Nanobody recognition of a greasy helix beside a polar loop on a DUF952 domain

The target is a DUF952 domain-containing protein from Halobacteria, and the binder is a nanobody, a single antibody domain that reaches its target through three loops, CDR1, CDR2 and CDR3. The site poses a mixed chemical problem. One target helix presents V42, V43, V44 and V47, with F81 close by, and L38, L108, L112 and L113 add more greasy surface. Charge surrounds these residues: K37 is positive, while D46, E75 and D76 are negative. The loop from G77 to S80 is small and polar, and offers its backbone for hydrogen bonding. A binder must therefore bury nonpolar side chains without leaving the neighbouring charges and polar groups unanswered.

Target sequence: MAYIAHILAPADWETFEQTEEYRPASLDEQGFVHCSKLGQIVVVADVAHAHRDEWVLLLLDESRLEAPVRYETNEDGGSSFPHVYGPLTLDAVVDSFDFERDQTGFRLPEGLLNYESVR

Starting nanobody sequence: EVQLQASGGGLVQAGGSLRLSCAASGSNPRLYVTAWYRQSPGKERELVAKSYLGRPTYADSVKGRFTISNDAAKNTVDLQMNSLKPEDTAVYYCNARATSYSGGRFIEEDVWGQGTQVTVSS

A model of the two together, with the target as the first chain:
Amino acid sequence: MAYIAHILAPADWETFEQTEEYRPASLDEQGFVHCSKLGQIVVVADVAHAHRDEWVLLLLDESRLEAPVRYETNEDGGSSFPHVYGPLTLDAVVDSFDFERDQTGFRLPEGLLNYESVR
Amino acid sequence: EVQLQASGGGLVQAGGSLRLSCAASGSNPRLYVTAWYRQSPGKERELVAKSYLGRPTYADSVKGRFTISNDAAKNTVDLQMNSLKPEDTAVYYCNARATSYSGGRFIEEDVWGQGTQVTVSS
């Protein structure tokens, strides 16, 4: 199983659940949705998501995404990240978790430990 | 760059216990896969214990005697070894897959620590 993850605001998740399609600003501005491999989640959260304490973490099955997924890096020597070139659809969402920062930082939700990814 | 430092080896009598520790340093790394391997003279390095996102697995020869655990506050992965046998004598190596952010970029590394000798006398 190739799982990837996406972090979004709770209000955006509510909208995604209702409309069954997710089109963040990055899709219009850059052409893709930013996602992470499971080992990248916490570092990405610490760097890019520390301005809030409460997020939603989506677990996506890469094989259920209709849009192409490309593993790309933004700089020499950096790790690659899964970029989804199209909107996310609800049928690709395997699970969702409250994803919160406390005084010690972000930690992976315990329920995520039930999933093992090849990436 | 991420570095791993293993410690806690030594000489112990059969039936005794040791706790190995593997500390990660450099670039505030996040360890998401950690493992302990061991190597006896003349043999290939073998997996002893692995933790994937906190889910442990063990070689059959050590199940029930060894416990792998992570300490996120200390950024360490430990191997508690109980009921030690002479057959457990080996150089023990820690290994980790780590993600870090340094120099404006995200880095993933597969890193090995230097070995620590465990000797179990009968």
């Amino acid at each position: 199983m190739a799982y990837i993850a996406h972090i979004l605001a709770p209000a955006d998740w509510e909208t995604f659940e209702q409309t069954e399609e997710y089109r963040p600003a990055s899709l219009d501005e850059q052409g893709f949705v930013h996602c992470s491999k499971l080992g990248q989640i916490v570092v990405v959260a610490d760097v890019a998501h520390a301005h809030r304490d409460e997020w939603v973490l989506l677990l996506l099955d890469e094989s259920r995404l209709e849009a192409p997924v490309r593993y790309e890096t933004n700089e020499d020597g950096g790790s690659s990240f899964p970029h989804v070139y199209g909107p996310l659809t609800l049928d690709a969402v395997v699970d969702s978790f409250d994803f919160e920062r406390d005084q010690t930082g972000f930690r992976l939700p315990e329920g995520l430990l039930n999933y093992e990814s090849v990436r | 760059e991420v570095q791993l430092q293993a410690s806690g080896g030594g000489l112990v009598q059969a039936g005794g216990s040791l706790r190995l520790s593997c500390a990660a340093s450099g670039s505030n790394p996040r360890l998401y896969v950690t493992a302990w391997y061991r190597q006896s003279p003349g043999k290939e390095r073998e997996l002893v214990a692995k933790s994937y996102l906190g889910r442990p697995t063990y070689a059959d020869s050590v199940k029930g005697r060894f416990t792998i655990s992570n300490d996120a506050a200390k950024n360490t992965v430990d191997l508690q070894m109980n009921s030690l046998k002479p057959e457990d004598t080996a150089v023990y190596y820690c290994n980790a897959r780590a993600t870090s952010y340094s120099g404006g970029r995200f880095i993933e590394e597969d890193v090995w620590g230097q070995g620590t000798q465990v000797t179990v006398s009968s």

Residues are numbered sequentially along each chain as shown, not by an antibody scheme. The structures and the outcomes alike are computed predictions, judged at the binding interface, and nothing here has been measured.

In the starting design, CDR3 does much of the work. Binder F106 sits among target V43, V44, V47 and F81, while binder E108 pairs with target K37. CDR1 contributes R30 and Y32, and CDR2 contributes Y52, L53 and R55. Each variant below is compared with the running best, which at first is this starting design.

1. R55G, in CDR2, is predicted to bind about as tightly as the running best, which stays unchanged. Binder R55 uses its side chain to hydrogen-bond to the backbone of target L113. Glycine has no side chain to do this, and G55 only grazes L113. The near-even result suggests that this hydrogen bond adds little to the predicted affinity.

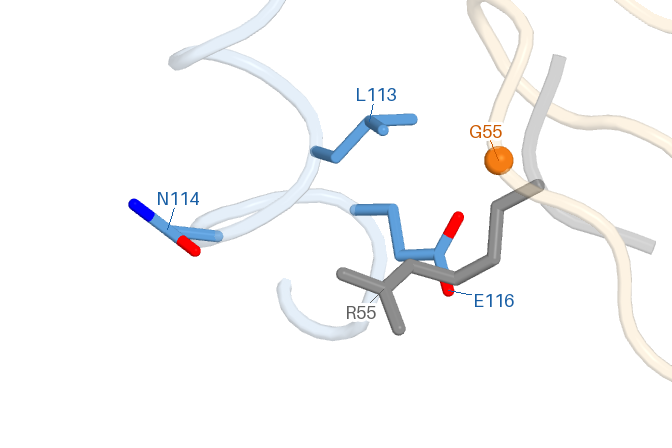
Close-up of R55G, with the old side chain gray, the new residue orange, and target residues L113, N114 and E116 blue. The close-ups each come from a single predicted structure, whose polar contacts are dashed; some don't hold up in repeat predictions, and the text doesn't count them.

2. R55M, at the same CDR2 position, is predicted to bind more weakly, so R55 remains. Methionine is long but uncharged, and it cannot replace arginine's hydrogen bond to the backbone of target L113. The model does not settle where M55 goes. Since glycine also gives up that bond at little predicted cost, its loss alone does not explain this result, and the contacts offer no clear reason.

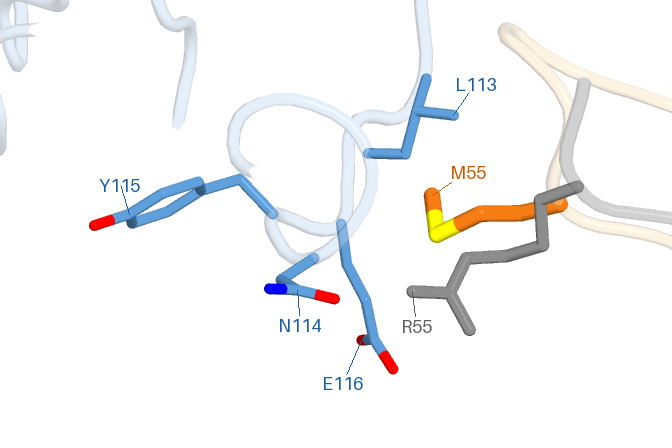
Close-up of R55M, with the old side chain gray, the new one orange, and target residues L113, N114, Y115 and E116 blue.

3. F106G, in CDR3, is predicted to bind far more weakly and is not carried forward. Binder F106 packs against target V43, V44, V47 and F81, and its backbone hydrogen-bonds with target S79. Glycine removes the whole aromatic side chain, and the new residue's position is uncertain. The likely cost is the loss of nonpolar contact with the valines and F81.

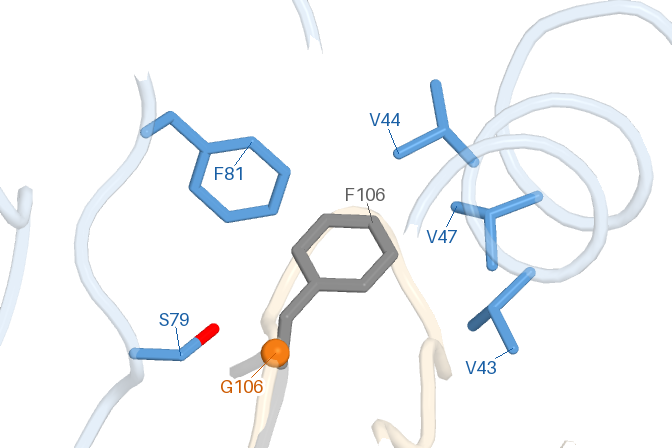
Close-up of F106G laid onto the earlier design's pose, with the old side chain gray, the new residue orange, and target residues V43, V44, V47, S79 and F81 blue.

4. F106W is predicted to bind far more weakly, and F106 stays in the running best. Tryptophan is also aromatic and largely nonpolar, so it keeps the general character of the residue that meets V43, V44, V47 and F81 on the target. It is larger, however, and its placement cannot be trusted. A plausible reading is that this part of the site has little room for the extra bulk.

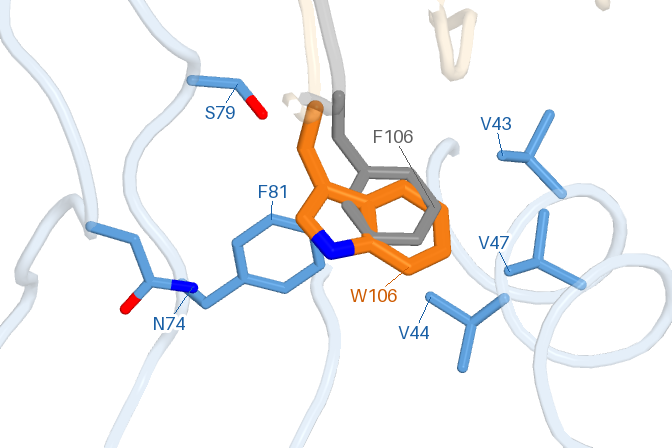
Close-up of F106W, with the old side chain gray, the new one orange, and target residues V43, V44, V47, N74, S79 and F81 blue.

5. F106L is predicted to bind more weakly, though the drop is smaller than with glycine or tryptophan. The running best is unchanged. Leucine is nonpolar, as the target's valines and F81 would seem to ask, but it lacks an aromatic ring and fills less space. The model leaves its contacts unresolved, so a poorer fill of the greasy surface is only an inference.

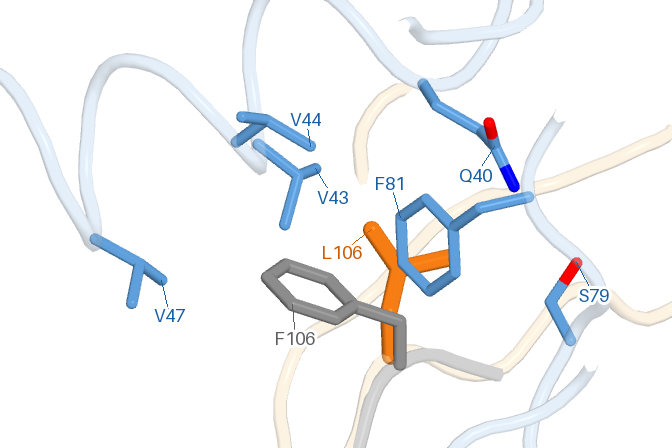
Close-up of F106L, with the old side chain gray, the new one orange, and target residues Q40, V43, V44, V47, S79 and F81 blue.

6. Y101L, in CDR3, is predicted to bind far more weakly and is set aside. Binder Y101 packs on target V47, next to the surface that F106 covers. Leucine is nonpolar too, but has neither the ring nor the hydroxyl of tyrosine, and its pose is poorly defined. Greasiness alone, it seems, does not replace tyrosine here.

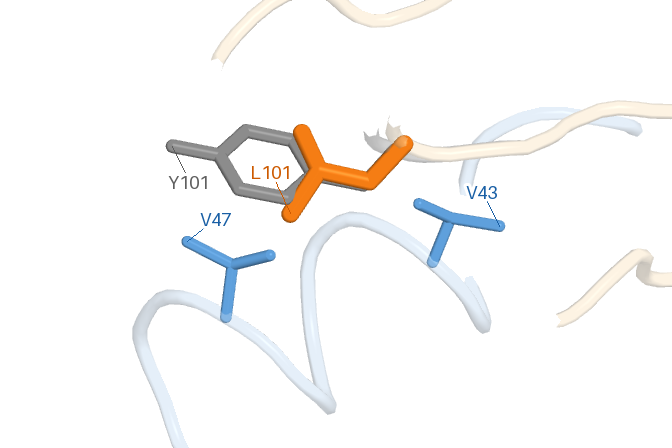
Close-up of Y101L, with the old side chain gray, the new one orange, and target residues V43 and V47 blue.

7. F106S is predicted to bind far more weakly, so phenylalanine is kept. Serine is small and polar, whereas the target residues around binder F106 are V43, V44, V47 and F81, all nonpolar. No dependable position emerges for S106. The probable penalty is twofold: less surface is covered, and a polar group is offered where a greasy one was.

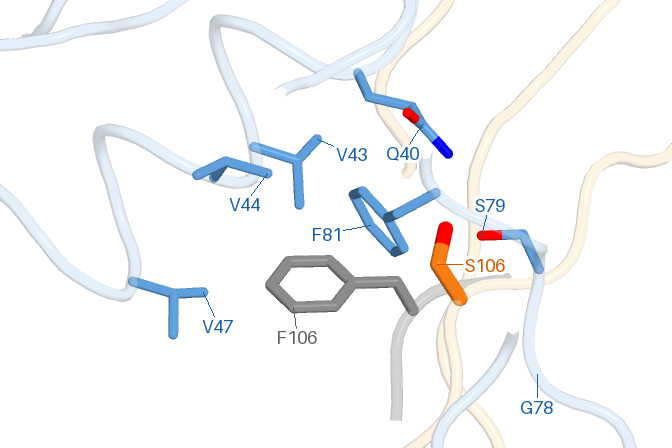
Close-up of F106S laid onto the earlier design's pose, with the old side chain gray, the new one orange, and target residues Q40, V43, V44, V47, G78, S79 and F81 blue.

8. F106M is predicted to bind more weakly, and the running best does not change. Methionine is nonpolar and fairly large, but it is flexible and has no ring. Its contacts with the target are not predicted with confidence. Like leucine, it falls short by less than the glycine, serine and tryptophan variants, which fits a position that favors greasy side chains and phenylalanine above the others tried.

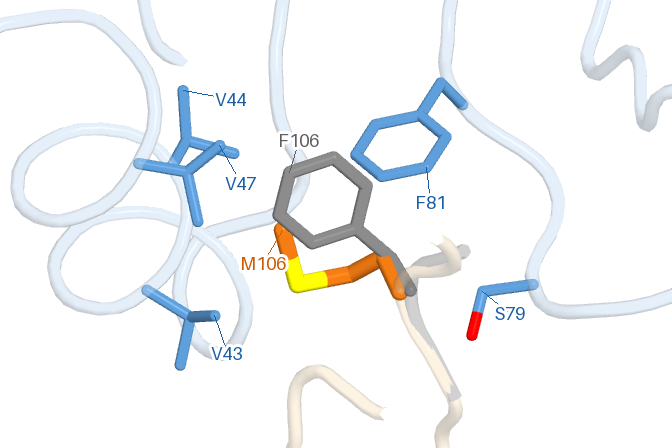
Close-up of F106M, with the old side chain gray, the new one orange, and target residues V43, V44, V47, S79 and F81 blue.

9. R105Y, in CDR3, is predicted to bind more weakly, so R105 remains. This binder arginine packs on target E75, and its side chain hydrogen-bonds to the backbone of target D76. Tyrosine can still hydrogen-bond but carries no positive charge, and its placement is unclear. Beside two acidic target residues, losing that charge is a likely part of the cost.

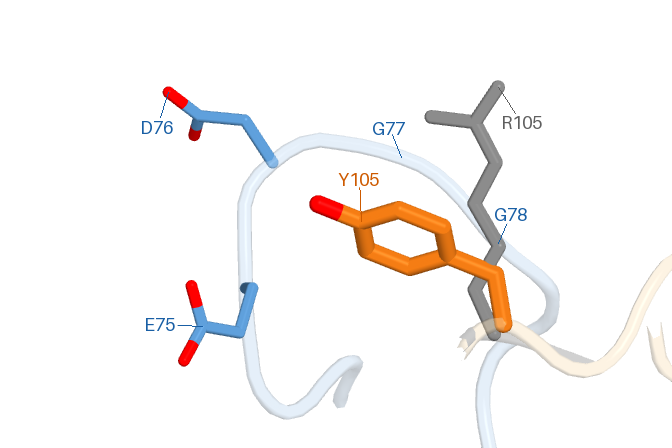
Close-up of R105Y, with the old side chain gray, the new one orange, and target residues E75, D76, G77 and G78 blue.

10. E108D, in CDR3, is predicted to bind more tightly and becomes the running best. Binder E108 forms a salt bridge with target K37 and packs on target S79. The shorter D108 keeps the salt bridge and the S79 packing, and adds a hydrogen bond to target Q40, packing on Q40, and a backbone hydrogen bond to S79. F106 gives up its own backbone hydrogen bond to S79, while keeping a backbone-to-backbone one. Aspartate's smaller size, with its charge intact, probably suits this spot better.

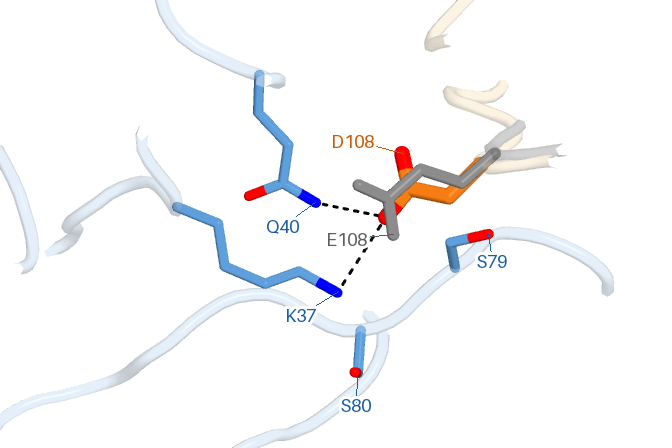
Close-up of E108D, with the old side chain gray, the new one orange, and target residues K37, Q40, S79 and S80 blue.

11. Y101F, tried on the design that now carries D108, is predicted to bind more weakly and is not kept. The edit removes only tyrosine's hydroxyl, and F101 still packs on target V47. Elsewhere F106 gains a backbone hydrogen bond to target S79, while R105 no longer packs on target G77. The hydroxyl may matter, but the listed contacts do not show how.

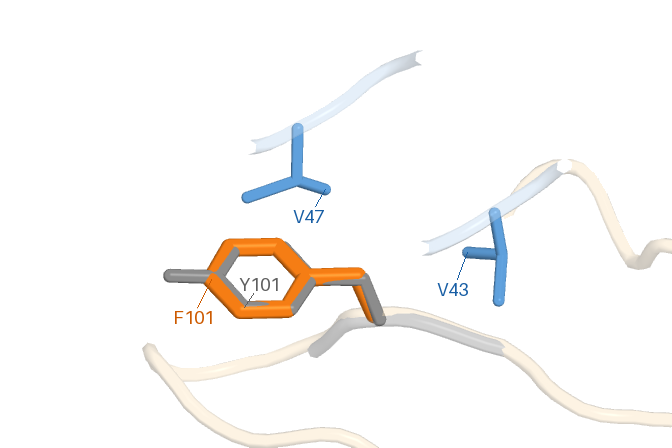
Close-up of Y101F, with the old side chain gray, the new one orange, and target residues V43 and V47 blue.

12. D108Q is predicted to bind far more weakly, so D108 stays. In the running best, D108 pairs with target K37 and hydrogen-bonds to target Q40. Glutamine is polar but neutral, so it cannot form the salt bridge, and no reliable position is found for it. The lost negative charge opposite K37 is the likeliest reason.

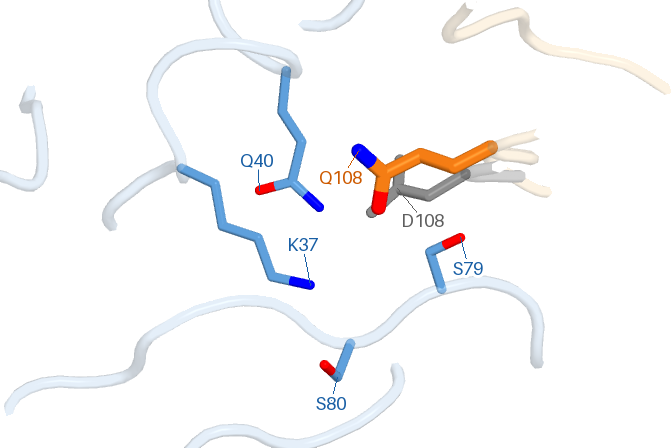
Close-up of D108Q, with the old side chain gray, the new one orange, and target residues K37, Q40, S79 and S80 blue.

13. F106G, now tested alongside D108, is again predicted to bind far more weakly, and F106 is retained. The phenylalanine still covers target V43, V44, V47 and F81 in this background, and glycine again takes that side chain away without settling into a clear pose. The improved neighbour at position 108 does not appear to make up for the missing ring.

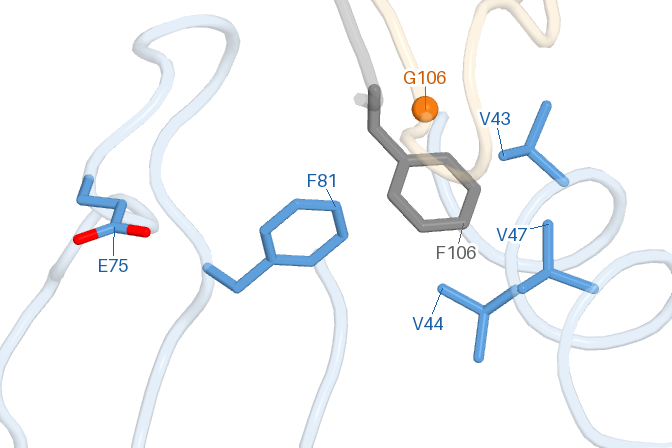
Close-up of F106G in the design carrying D108, with the old side chain gray, the new residue orange, and target residues V43, V44, V47, E75 and F81 blue.

14. T99L, in CDR3, is predicted to bind far more weakly and is dropped. Binder T99 hydrogen-bonds through its side chain to the backbone of target G39, and also packs on target Q40 and V43. Leucine could offer greasy contact but cannot hydrogen-bond through its side chain, and its pose is not dependable. Losing that polar link probably hurts.

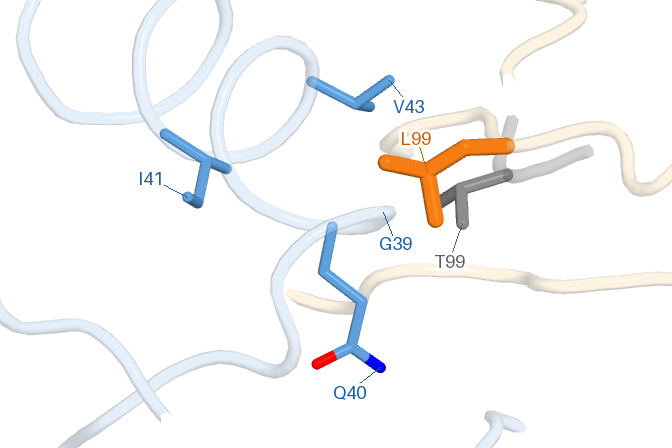
Close-up of T99L laid onto the earlier design's pose, with the old side chain gray, the new one orange, and target residues G39, Q40, I41 and V43 blue.

15. R30P, in CDR1, is predicted to bind more weakly, leaving R30 in place. The arginine packs on target V42 and V43, whereas P30 reaches only V42. Other contacts shift in both directions: R55, R105 and F106 pick up interactions, while K50 loses a salt bridge with target E116, Y52 loses packing on E116, and T99 loses its hydrogen bond to G39. The smaller, uncharged proline probably covers less of the helix, though the wider changes may matter as much.

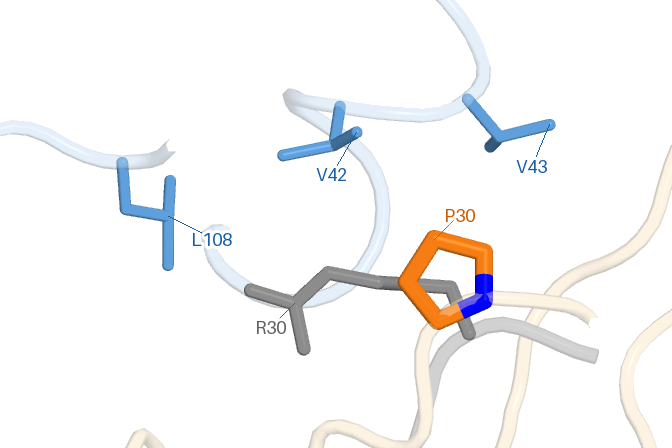
Close-up of R30P, with the old side chain gray, the new one orange, and target residues V42, V43 and L108 blue.

16. Y52D, in CDR2, is predicted to bind far more weakly, and Y52 stays. The tyrosine packs on target E116 and hydrogen-bonds through its side chain to the backbone of target S117. Aspartate is smaller and negative, and it has no confidently modelled position. Placing a negative charge near acidic E116 is a likely source of trouble.

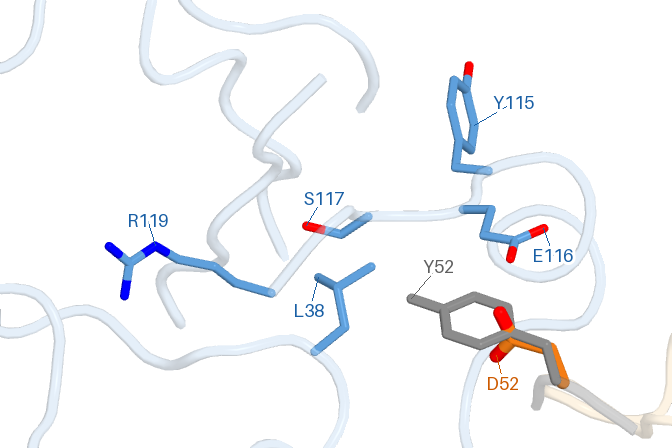
Close-up of Y52D laid onto the earlier design's pose, with the old side chain gray, the new one orange, and target residues L38, Y115, E116, S117 and R119 blue.

17. P29V, in CDR1, is predicted to bind far more tightly and becomes the running best, joining D108. Binder P29 has no steady contact with the target, and V29 does little more than brush V43. The larger changes are nearby: Y32 now packs on target L38 and L108, and Y52 packs on L113, while K50 loses its salt bridge with E116. Replacing the rigid proline may let the loops settle differently, but the contacts only partly account for so large a gain.

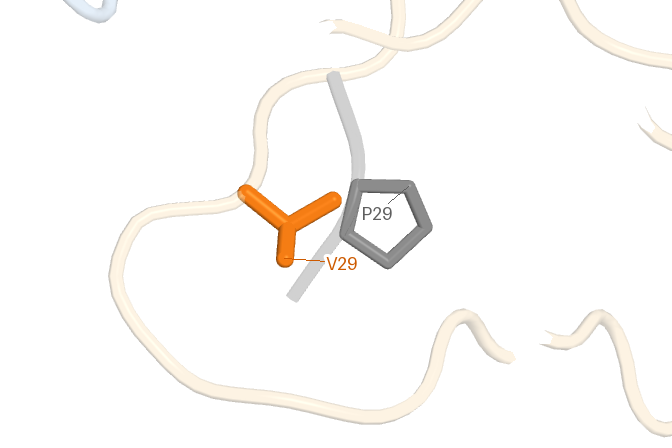
Close-up of P29V, with the old side chain gray and the new one orange; no target residue lies close enough to be drawn.

18. R105G, made on the design carrying both V29 and D108, is predicted to bind far more weakly and is not adopted. Here R105 hydrogen-bonds through its side chain to the backbone of target D76 and packs on G77 and G78. Glycine can supply neither the side-chain bond nor the positive charge, and its own placement is uncertain. Their loss beside the acidic stretch is the probable cost.

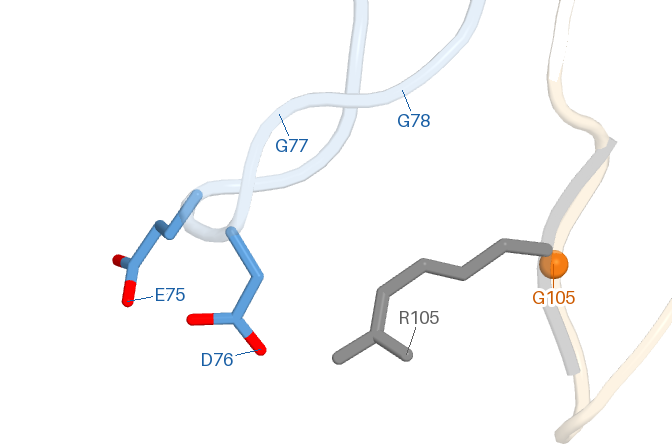
Close-up of R105G, with the old side chain gray, the new residue orange, and target residues E75, D76, G77 and G78 blue.

The best design overall is therefore the starting nanobody with P29V/E108D. It is predicted to bind far more tightly than the start, although its modelled interface is only moderately certain.

Final nanobody sequence: EVQLQASGGGLVQAGGSLRLSCAASGSNVRLYVTAWYRQSPGKERELVAKSYLGRPTYADSVKGRFTISNDAAKNTVDLQMNSLKPEDTAVYYCNARATSYSGGRFIDEDVWGQGTQVTVSS

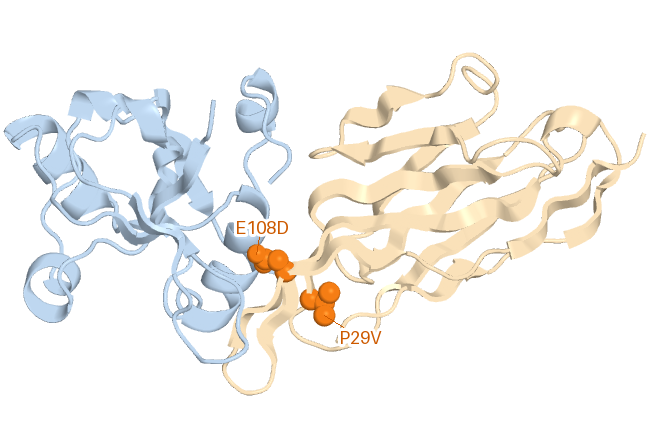
The whole final complex, with the target pale blue, the binder pale orange, and the side chains that differ from the start shown as orange spheres.

What this target wants from a binder, as far as the predictions favor anything, is a greasy centre held in place by well-matched polar and charged contacts. Position 106 carries the centre. It favors phenylalanine against target V43, V44, V47 and F81; leucine and methionine fall short, and glycine, serine and tryptophan do so by more. Position 101 favors tyrosine over phenylalanine and, more strongly, over leucine, even though the visible contact is just packing on V47.

Around that centre, position 108 needs a negative charge facing K37, with aspartate preferred to glutamate and neutral glutamine best avoided. Position 105 favors arginine beside E75 and D76. Position 99 favors threonine, which can hydrogen-bond to the backbone of G39, over leucine. At position 52 tyrosine is favored, and a negative charge near E116 looks unwise. Position 30 favors arginine over proline along V42 and V43.

Position 55 is more forgiving: glycine is tolerated in place of arginine, but methionine is not favored. Position 29 teaches a different lesson. Valine is strongly favored over proline there with almost no contact of its own, so a residue beside the interface can matter through the neighbours it helps to arrange. That explanation remains tentative, as does each preference drawn from a single substitution.